How does a protein grip a surface where oily and charged groups sit side by side? That is the problem posed by this site on the mRNA interferase RelE/StbE from Clostridia, which mixes aromatic rings and prolines with lysines and an arginine. Nonpolar groups gain from being hidden from water, while charges are costly to bury without a partner.

Target sequence: MSGKSSEFEIVFSPRAIRQLKRLERDAQLRIKEAIESGLRTFPPRGDIVKLEGFKGRYRLRVGDWRVTFRYQFKAREVHIAEIKHRREIYRRR

Starting minibinder, 91 residues: MSLKEIIEAVKRIIRTLQVPWNATFATFERVIALEESYAKSGGDPEVVARLKRIERQFEDILEKFIEIFMYLGRVLERLKKELAKELGLLQ

The predicted pose of the binder on its target:
């Protein structure tokens, strides 16, 4: 039966919370709104790519910011791992 | 097919896939409920292990749904960009 909503609870990692709090207020609001409107329901909305070399990890683009996240389907959660400026994503190990 | 027609076809595919997504997720939840109920009733451990394997297979299927939608979204974005260029709207 398709009577149940495919809604996900957004869970921020401690790192993502710290990264978000460092940003200017309008950037914080933009990122929060993009996460809320794009990742809570199916289909996901926004400029999203799969991270190469990582099973089940994805990146949402919000202006100059990049939000790394993953799904935990059993719990109906989307876990936000990191929020970084686009300049920082090219410095991977 | 024109770019406009291709764009509408891709949009239709995205909308159509929502139905099997909802059904698959609901079935996944039923498998979990069955596994937990049978295990608690003293069920055969080998059957419980097989149900857990099925649960993991459903997680893989759900992940593939997410990825298909993401790829279709990227295709749609690229097509819209190409249409804007064709119409002279892209600088």
């Amino acid at each position: 039966m398709s009577g149940k909503s495919s809604e996900f609870e957004i869970v921020f990692s401690p790192r993502a919370i710290r990264q978000l709090k460092r940003l200017e207020r309008d950037a914080q609001l933009r990122i929060k709104e993009a996460i809320e409107s794009g990742l809570r329901t199916f289909p996901p909305r926004g400029d999203i790519v799969k991270l190469e070399g990582f099973k089940g990890r994805y990146r949402l683009r919000v202006g100059d910011w990049r939000v790394t996240f993953r799904y935990q389907f059993k719990a109906r959660e989307v876990h936000i791992a990191e929020i970084k400026h686009r300049r920082e994503i090219y410095r991977r190990r | 097919m024109s770019l406009k027609e291709i764009i509408e076809a891709v949009k239709r595919i995205i909308r159509t896939l929502q139905v099997p997504w909802n059904a698959t997720f609901a079935t996944f939840e039923r498998v979990i409920a069955l596994e937990e109920s049978y295990a608690k009733s003293g069920g055969d451990p080998e059957v419980v292990a097989r149900l857990k394997r099925i649960e993991r297979q459903f997680e893989d299927i759900l992940e593939k749904f997410i990825e298909i939608f993401m790829y279709l979204g990227r295709v749609l974005e690229r097509l819209k960009k190409e249409l804007a260029k064709e119409l002279g709207l892209l600088q």

Two binder helices meet the site. Helix 1 faces the target's Ser6, Phe8 and Arg76, helix 2 reaches its Ile48, Lys50 and Tyr58, and both touch its Phe42, Phe73 and Lys74. Each candidate is compared with the parent, the best design so far. All structures and binding effects here are model predictions, so experiments might show something different.

## Candidate 1: F28Q

What happens when a polar glutamine replaces Phe28 on the binder's helix 1?

Result: F28Q is predicted to destabilize the complex greatly. Phe28 rests against the target's Phe73 and Lys74, whereas glutamine only grazes Phe73. An amide is probably a poor substitute for a broad nonpolar face here. Farther away, binder Glu67 loses its hold on target Tyr58.

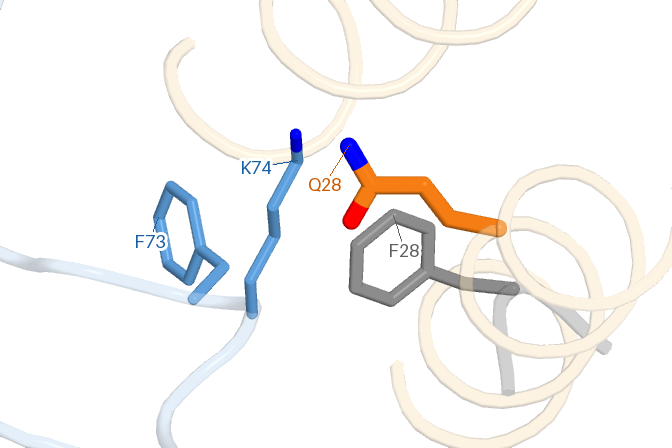
F28Q beside target Phe73 and Lys74, with the old side chain in gray, the new one in orange and target residues in blue. Only one of the repeated predictions is pictured each time, with dashes for its possible hydrogen bonds; only those that persist from model to model count as bonds in the text.

## Candidate 2: F28A

How does alanine, small and nonpolar, fare in the same place?

Result: F28A is predicted to destabilize the complex, though less than glutamine. Ala28 makes no lasting contact, and target Lys74 swaps its salt bridge from binder Glu55 to Glu36. Both substitutions point to the value of covering target Phe73 and Lys74, and Phe28 stays.

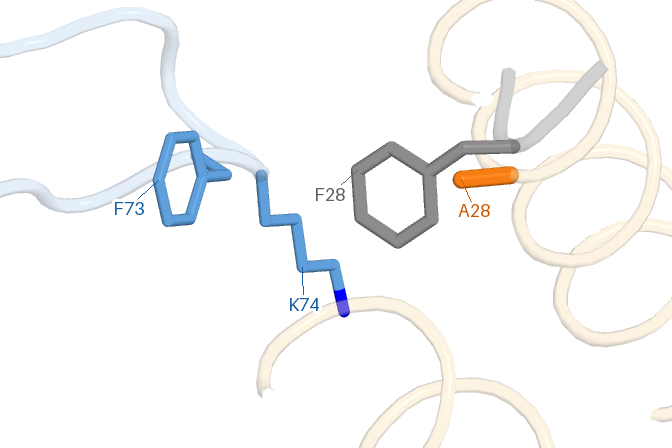
F28A next to target Phe73 and Lys74.

## Candidate 3: W21Y+E63W

What if the binder takes a smaller ring on helix 1 and a new, large one on helix 2?

Result: The prediction for W21Y+E63W is a strongly destabilized complex. In the parent, Trp21 hydrogen-bonds to target Ser6 and touches Phe8, Phe42 and Phe73, while Glu63 pairs with target Lys55. The candidate cannot be placed reliably on the target, so contacts cannot explain the loss or assign it to either substitution.

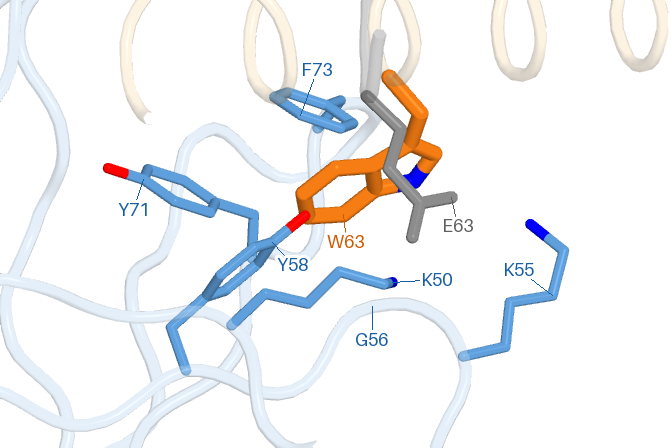
E63W, laid onto the parent's pose, near target Lys55, Tyr58 and Phe73.

## Candidate 4: F25D+I32R

Can two charged residues stand in for nonpolar ones on helix 1?

Result: F25D+I32R is predicted to destabilize the complex severely. Binder Phe25 lies against the target's Phe8, Phe73 and Arg76. Aspartate forms a salt bridge with Arg76 but leaves both rings. Binder Arg32 still touches target Lys74, now bringing a positive charge. Lost aromatic packing is a plausible cause, though the two effects are not separated.

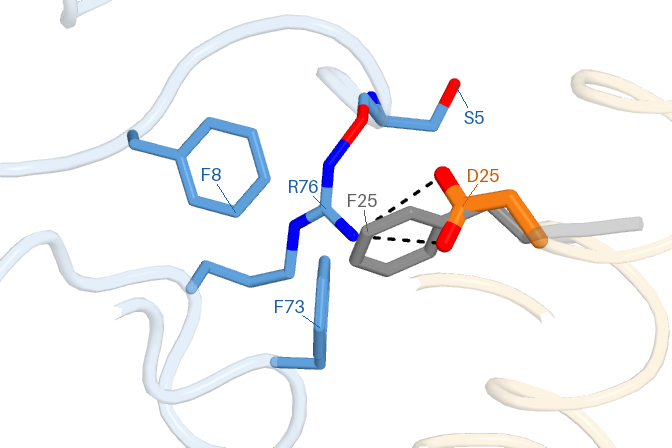
F25D among target Phe8, Phe73 and Arg76.

## Candidate 5: F28W+I66A

What comes of enlarging a side chain on helix 1 while trimming one on helix 2?

Result: A large destabilization is predicted for F28W+I66A. Binder Trp28 keeps the phenylalanine's partners. Ile66, however, reaches the target's Phe42, Tyr58, Tyr71 and Phe73, and alanine retains only Phe42. This suggests an unfilled space among the rings, although the bulkier tryptophan may also contribute.

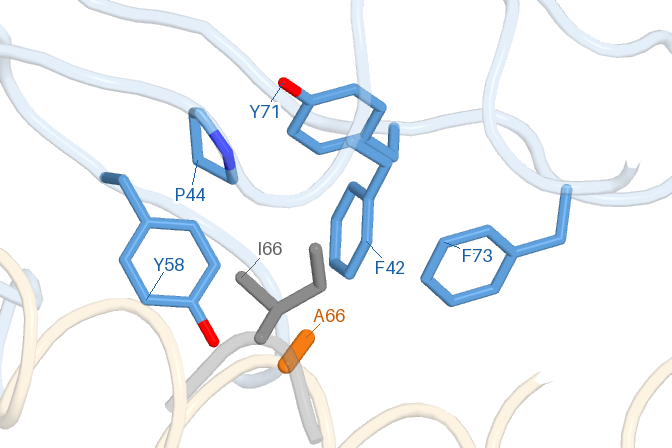
I66A facing target Phe42, Tyr58, Tyr71 and Phe73.

## Candidate 6: E59W+L62W

How does the site respond to two tryptophans a turn apart on helix 2?

Result: E59W+L62W is predicted to destabilize the complex sharply. The parent's Glu59 only brushes target Phe73 and Lys74, and its Leu62 sits against Phe73. No dependable binding arrangement emerges for the candidate. Two indole rings might crowd this spot, but that remains a guess.

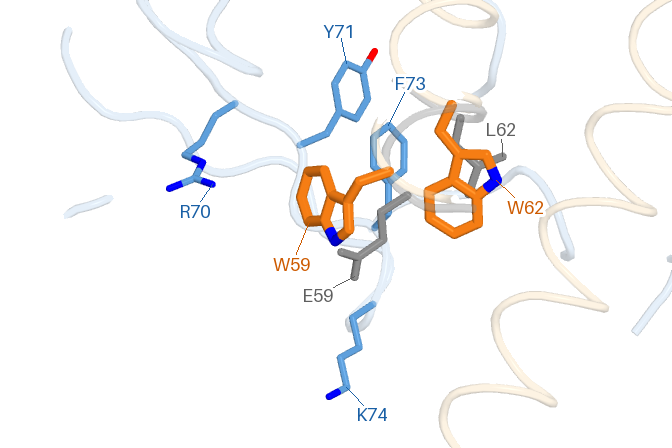
E59W+L62W near target Tyr71, Phe73 and Lys74.

## Candidate 7: F25I+A26I

Do neighboring isoleucines suit helix 1?

Result: With F25I+A26I, the complex is predicted to be destabilized. Binder Ile25 keeps contact with target Arg76 but loses Phe8 and Phe73, while position 26 has no steady partner before or after. Being nonpolar may not be enough at position 25, where a ring reaches farther. An effect of Ile26 cannot be excluded.

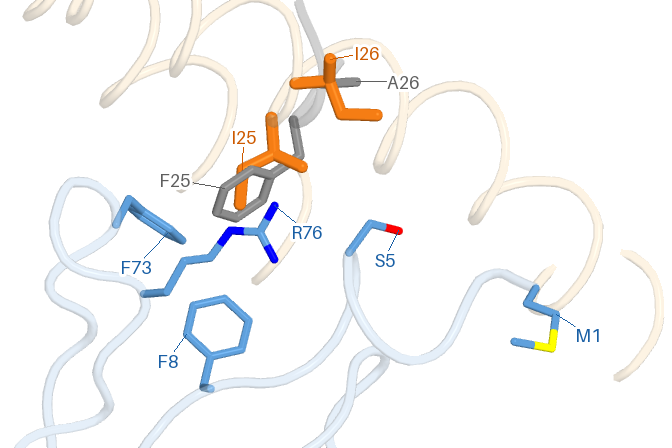
F25I+A26I with target Phe8, Phe73 and Arg76.

## Candidate 8: L62F

What does a phenyl ring do in place of Leu62 on helix 2?

Result: L62F leaves predicted stability about the same, and the parent stays. Either side chain leans on target Phe73, so the ring adds no new partner. Both seem able to supply the nonpolar surface used here.

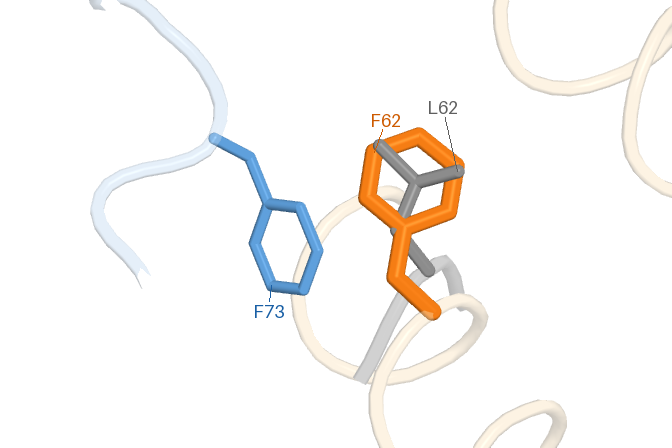
L62F beside target Phe73.

## Candidate 9: W21F+Y71E

What if the binder's Trp21 becomes phenylalanine and its own Tyr71, on helix 2, becomes glutamate?

Result: W21F+Y71E is predicted to have little effect on the complex and is not kept. Phe21 holds on to target Phe42 but gives up Phe8, Phe73 and the Ser6 hydrogen bond, which hints that these contacts are dispensable. Binder position 71 has no steady target contact in either form.

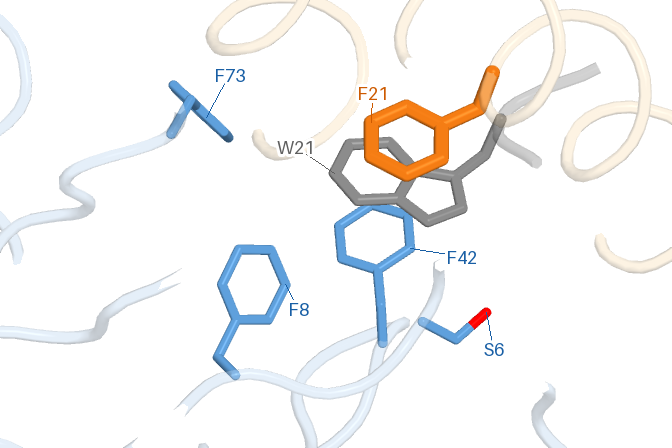
W21F near target Ser6, Phe8, Phe42 and Phe73.

## Candidate 10: E63K

How much does reversing a charge on helix 2 matter?

Result: Predicted stability is essentially unchanged by E63K, so the parent remains. Target Lys55 loses its salt bridges to binder Glu63 and Asp60 and gains a positive neighbor. Lys63 does lie against target Gly56 and Phe73, and packing grows elsewhere. Either that compensates, or the bridges contribute little.

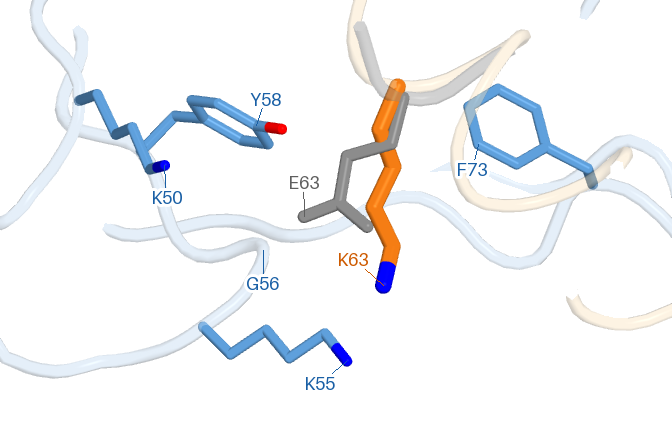
E63K beside target Lys55, Gly56 and Phe73.

## Candidate 11: I66L

Does moving a side chain's branch point on helix 2 make a difference?

Result: I66L is predicted to stabilize the complex, and this candidate becomes the parent. Leucine keeps the target's Phe42, Tyr58, Tyr71 and Phe73 and also reaches Pro44. The hydrogen bond to Tyr58 passes from binder Glu67 to Glu63. Since leucine and isoleucine are the same size, a better match of shape is the likely reason.

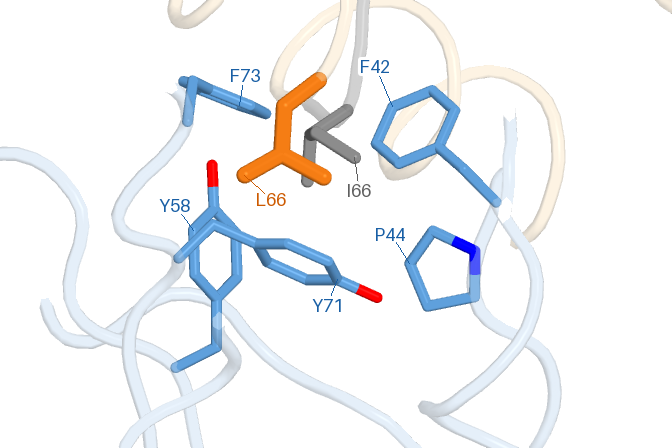
I66L among target Phe42, Pro44, Tyr58, Tyr71 and Phe73.

## Candidate 12: W21I

Can a branched aliphatic residue replace Trp21 on helix 1?

Result: Relative to the new parent, W21I is predicted to destabilize the complex. Tryptophan touches target Phe42 and Phe73 here, while isoleucine touches Phe42 and Pro43. Binder Leu66 also loses Phe73. Given the earlier tolerance of phenylalanine, position 21 seems to favor a flat aromatic face.

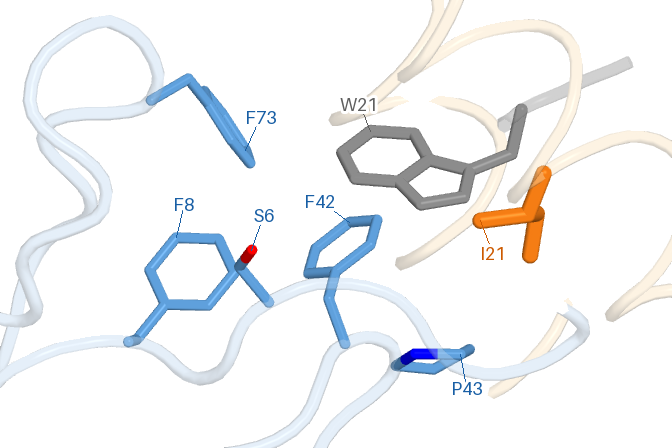
W21I near target Phe42, Pro43 and Phe73.

## Candidate 13: E36R+M70V

What follows from a charge reversal on helix 1 and a shorter side chain on helix 2?

Result: E36R+M70V is predicted to stabilize the complex, and both substitutions join I66L in the parent. Binder Val70 keeps methionine's contacts with target Ile48 and Tyr58 and trades Pro44 for Val49, which binder Arg74 now touches too. Binder Arg36 sits near the like charge of target Lys74, which offers no obvious benefit. A snugger fit of valine against the target's strand may explain the gain, but neither substitution is tested alone.

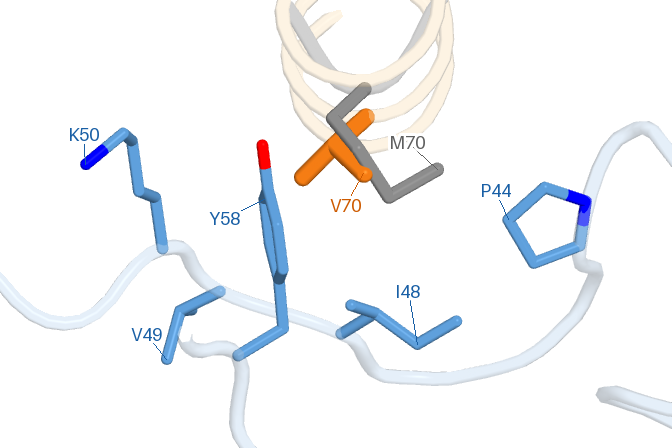
M70V with target Pro44, Ile48, Val49 and Tyr58.

## Candidate 14: E63L

What happens when Glu63 on helix 2 turns nonpolar?

Result: E63L is predicted neither to stabilize nor to destabilize the complex appreciably, and it is not carried forward. A hydrogen bond to target Tyr58 gives way to packing against Lys55 and Phe73. As with lysine, the exchange looks even, suggesting that this position does not need an acid.

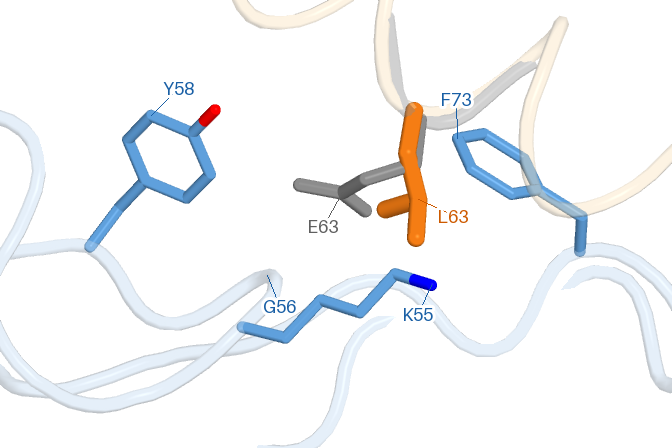
E63L beside target Lys55, Tyr58 and Phe73.

## Candidate 15: F28D+R30V

How does helix 1 fare with an acid at position 28 and valine at 30?

Result: F28D+R30V is predicted to destabilize the complex greatly. Binder Asp28 abandons target Phe73 and Lys74 for a salt bridge with Arg76, which loses its bridge to binder Glu29. Position 30 makes no lasting target contact either way. The binder apparently sacrifices packing just to exchange ion pairs, in line with the other losses of this ring, though Val30 may share the blame.

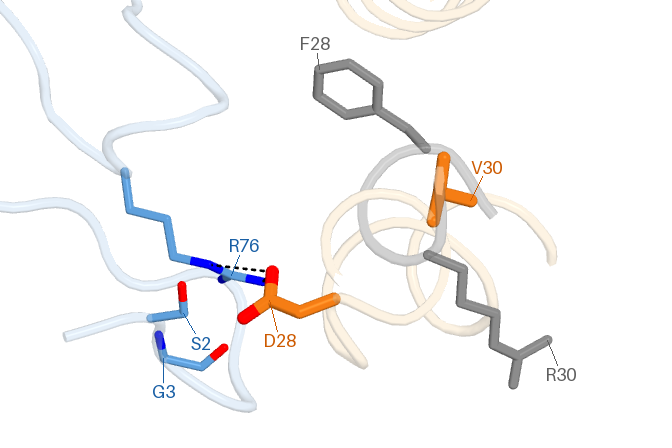
F28D+R30V near target Ser2, Gly3 and Arg76, with the parent laid onto the new pose.

## Candidate 16: L66Y

What does an aromatic residue do at position 66 of helix 2?

Result: Destabilization of the complex is predicted for L66Y. Tyrosine gains a hydrogen bond to target Tyr71 and keeps most of leucine's partners, but loses Phe73. Binder Trp21 also drops its bond to target Serine 6. A rigid ring with a polar tip probably fits this cluster less well than leucine.

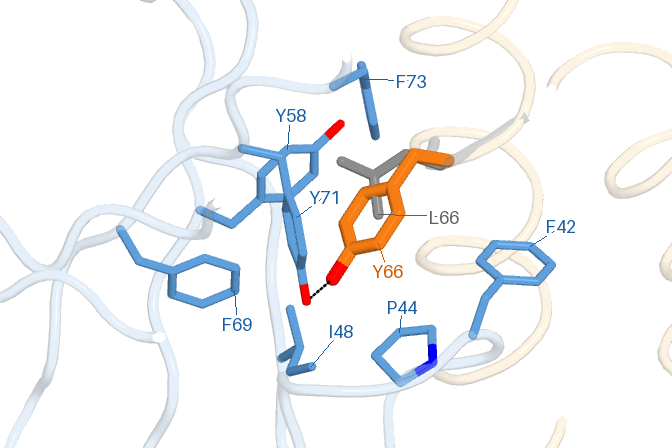
L66Y among target Phe42, Pro44, Tyr58, Tyr71 and Phe73.

## Candidate 17: I32E+L62Q

Can polar residues take over from an aliphatic side chain on each helix?

Result: I32E+L62Q is predicted to destabilize the complex strongly. Binder Glu32 replaces packing against target Lys74 with a salt bridge. Binder Gln62 still touches target Phe73, but Phe28 loses that contact. The ion pair seemingly cannot repay the reduced nonpolar cover, though each substitution's share is unknown.

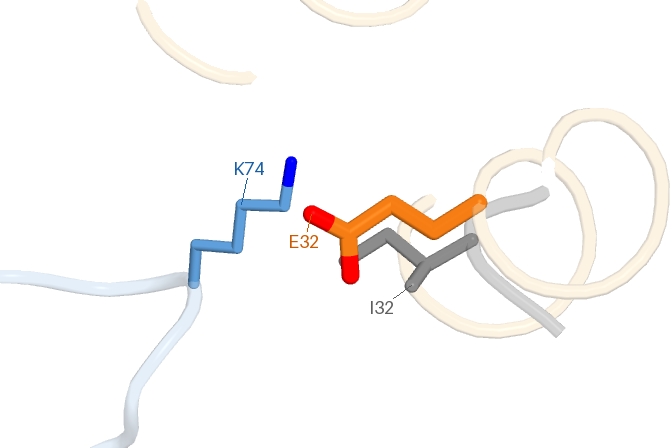
I32E beside target Lys74.

## Candidate 18: Q18Y

What if the binder's Gln18, on helix 1, becomes tyrosine?

Result: Q18Y makes little difference to predicted stability, and the parent stays. Both residues rest on target Pro43. Tyrosine adds a hydrogen bond to target Ser6 while binder Trp21 loses its own, so the changes may roughly cancel.

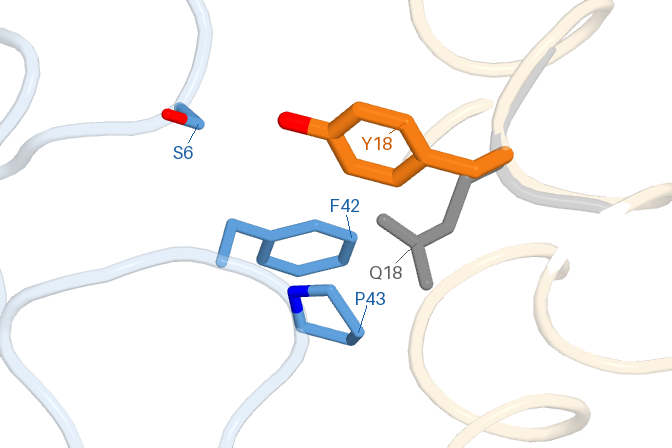
Q18Y near target Ser6, Phe42 and Pro43.

## Candidate 19: F25Y+E67I

What is the effect of adding a hydroxyl on helix 1 and removing a charge on helix 2?

Result: The complex is predicted to be about as stable with F25Y+E67I, which is not adopted. Binder Tyr25 preserves the packing against target Phe8, Phe73 and Arg76 and hydrogen-bonds to the Phe73 backbone. Binder Ile67 touches target Lys50, as glutamate does. Keeping these surfaces covered may be what counts.

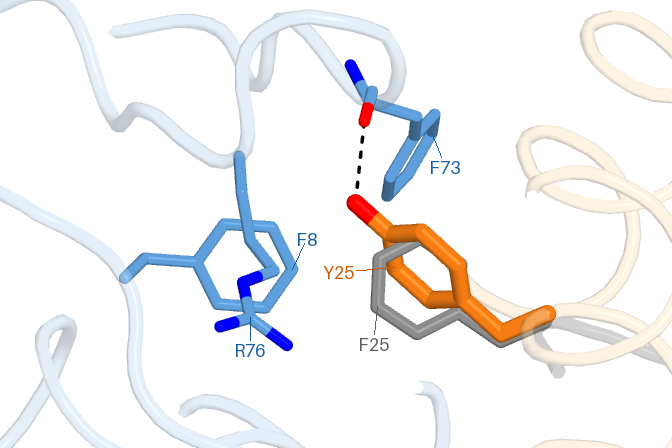
F25Y with target Phe8, Phe73 and Arg76.

## What this target wants

The best design carries E36R+I66L+M70V and is predicted to form a far more stable complex than the start, with a confidently modelled interface.

Final sequence: MSLKEIIEAVKRIIRTLQVPWNATFATFERVIALERSYAKSGGDPEVVARLKRIERQFEDILEKFLEIFVYLGRVLERLKKELAKELGLLQ

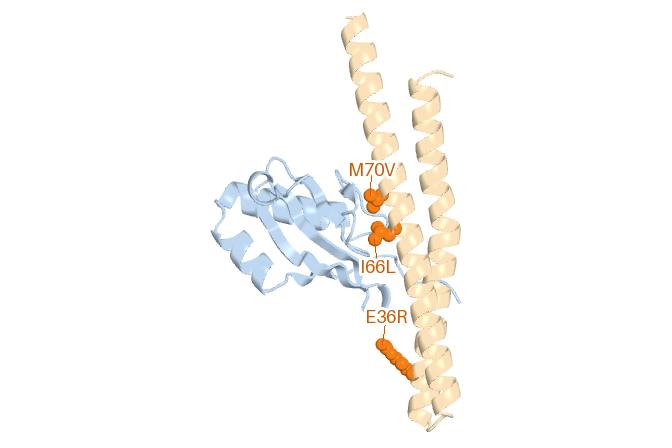
The whole final complex, with the target in pale blue, the binder in pale orange and side chains that differ from the start as orange spheres.

The predictions favor well-fitted nonpolar cover over the target's Phe42, Tyr58 and Phe73. On the binder's helix 1, that means aromatic residues: tryptophan or phenylalanine at 21, phenylalanine or tyrosine at 25, and phenylalanine at 28, with Ile32 alongside target Lys74. On helix 2, they favor leucine at 66 and accept leucine or phenylalanine at 62. Valine at 70, against target Ile48 and Val49, is favored in combination with binder Arg36. Binder positions 18, 63 and 67 appear more permissive.

The same predictions argue against trading nonpolar packing for salt bridges to target Lys74 or Arg76, shrinking or enlarging binder Leu66, and adding tryptophans around binder positions 59 to 63, although much of that evidence comes from paired substitutions. Despite the site's positive charges, they favor a binder that first matches the shape of its aromatic surface.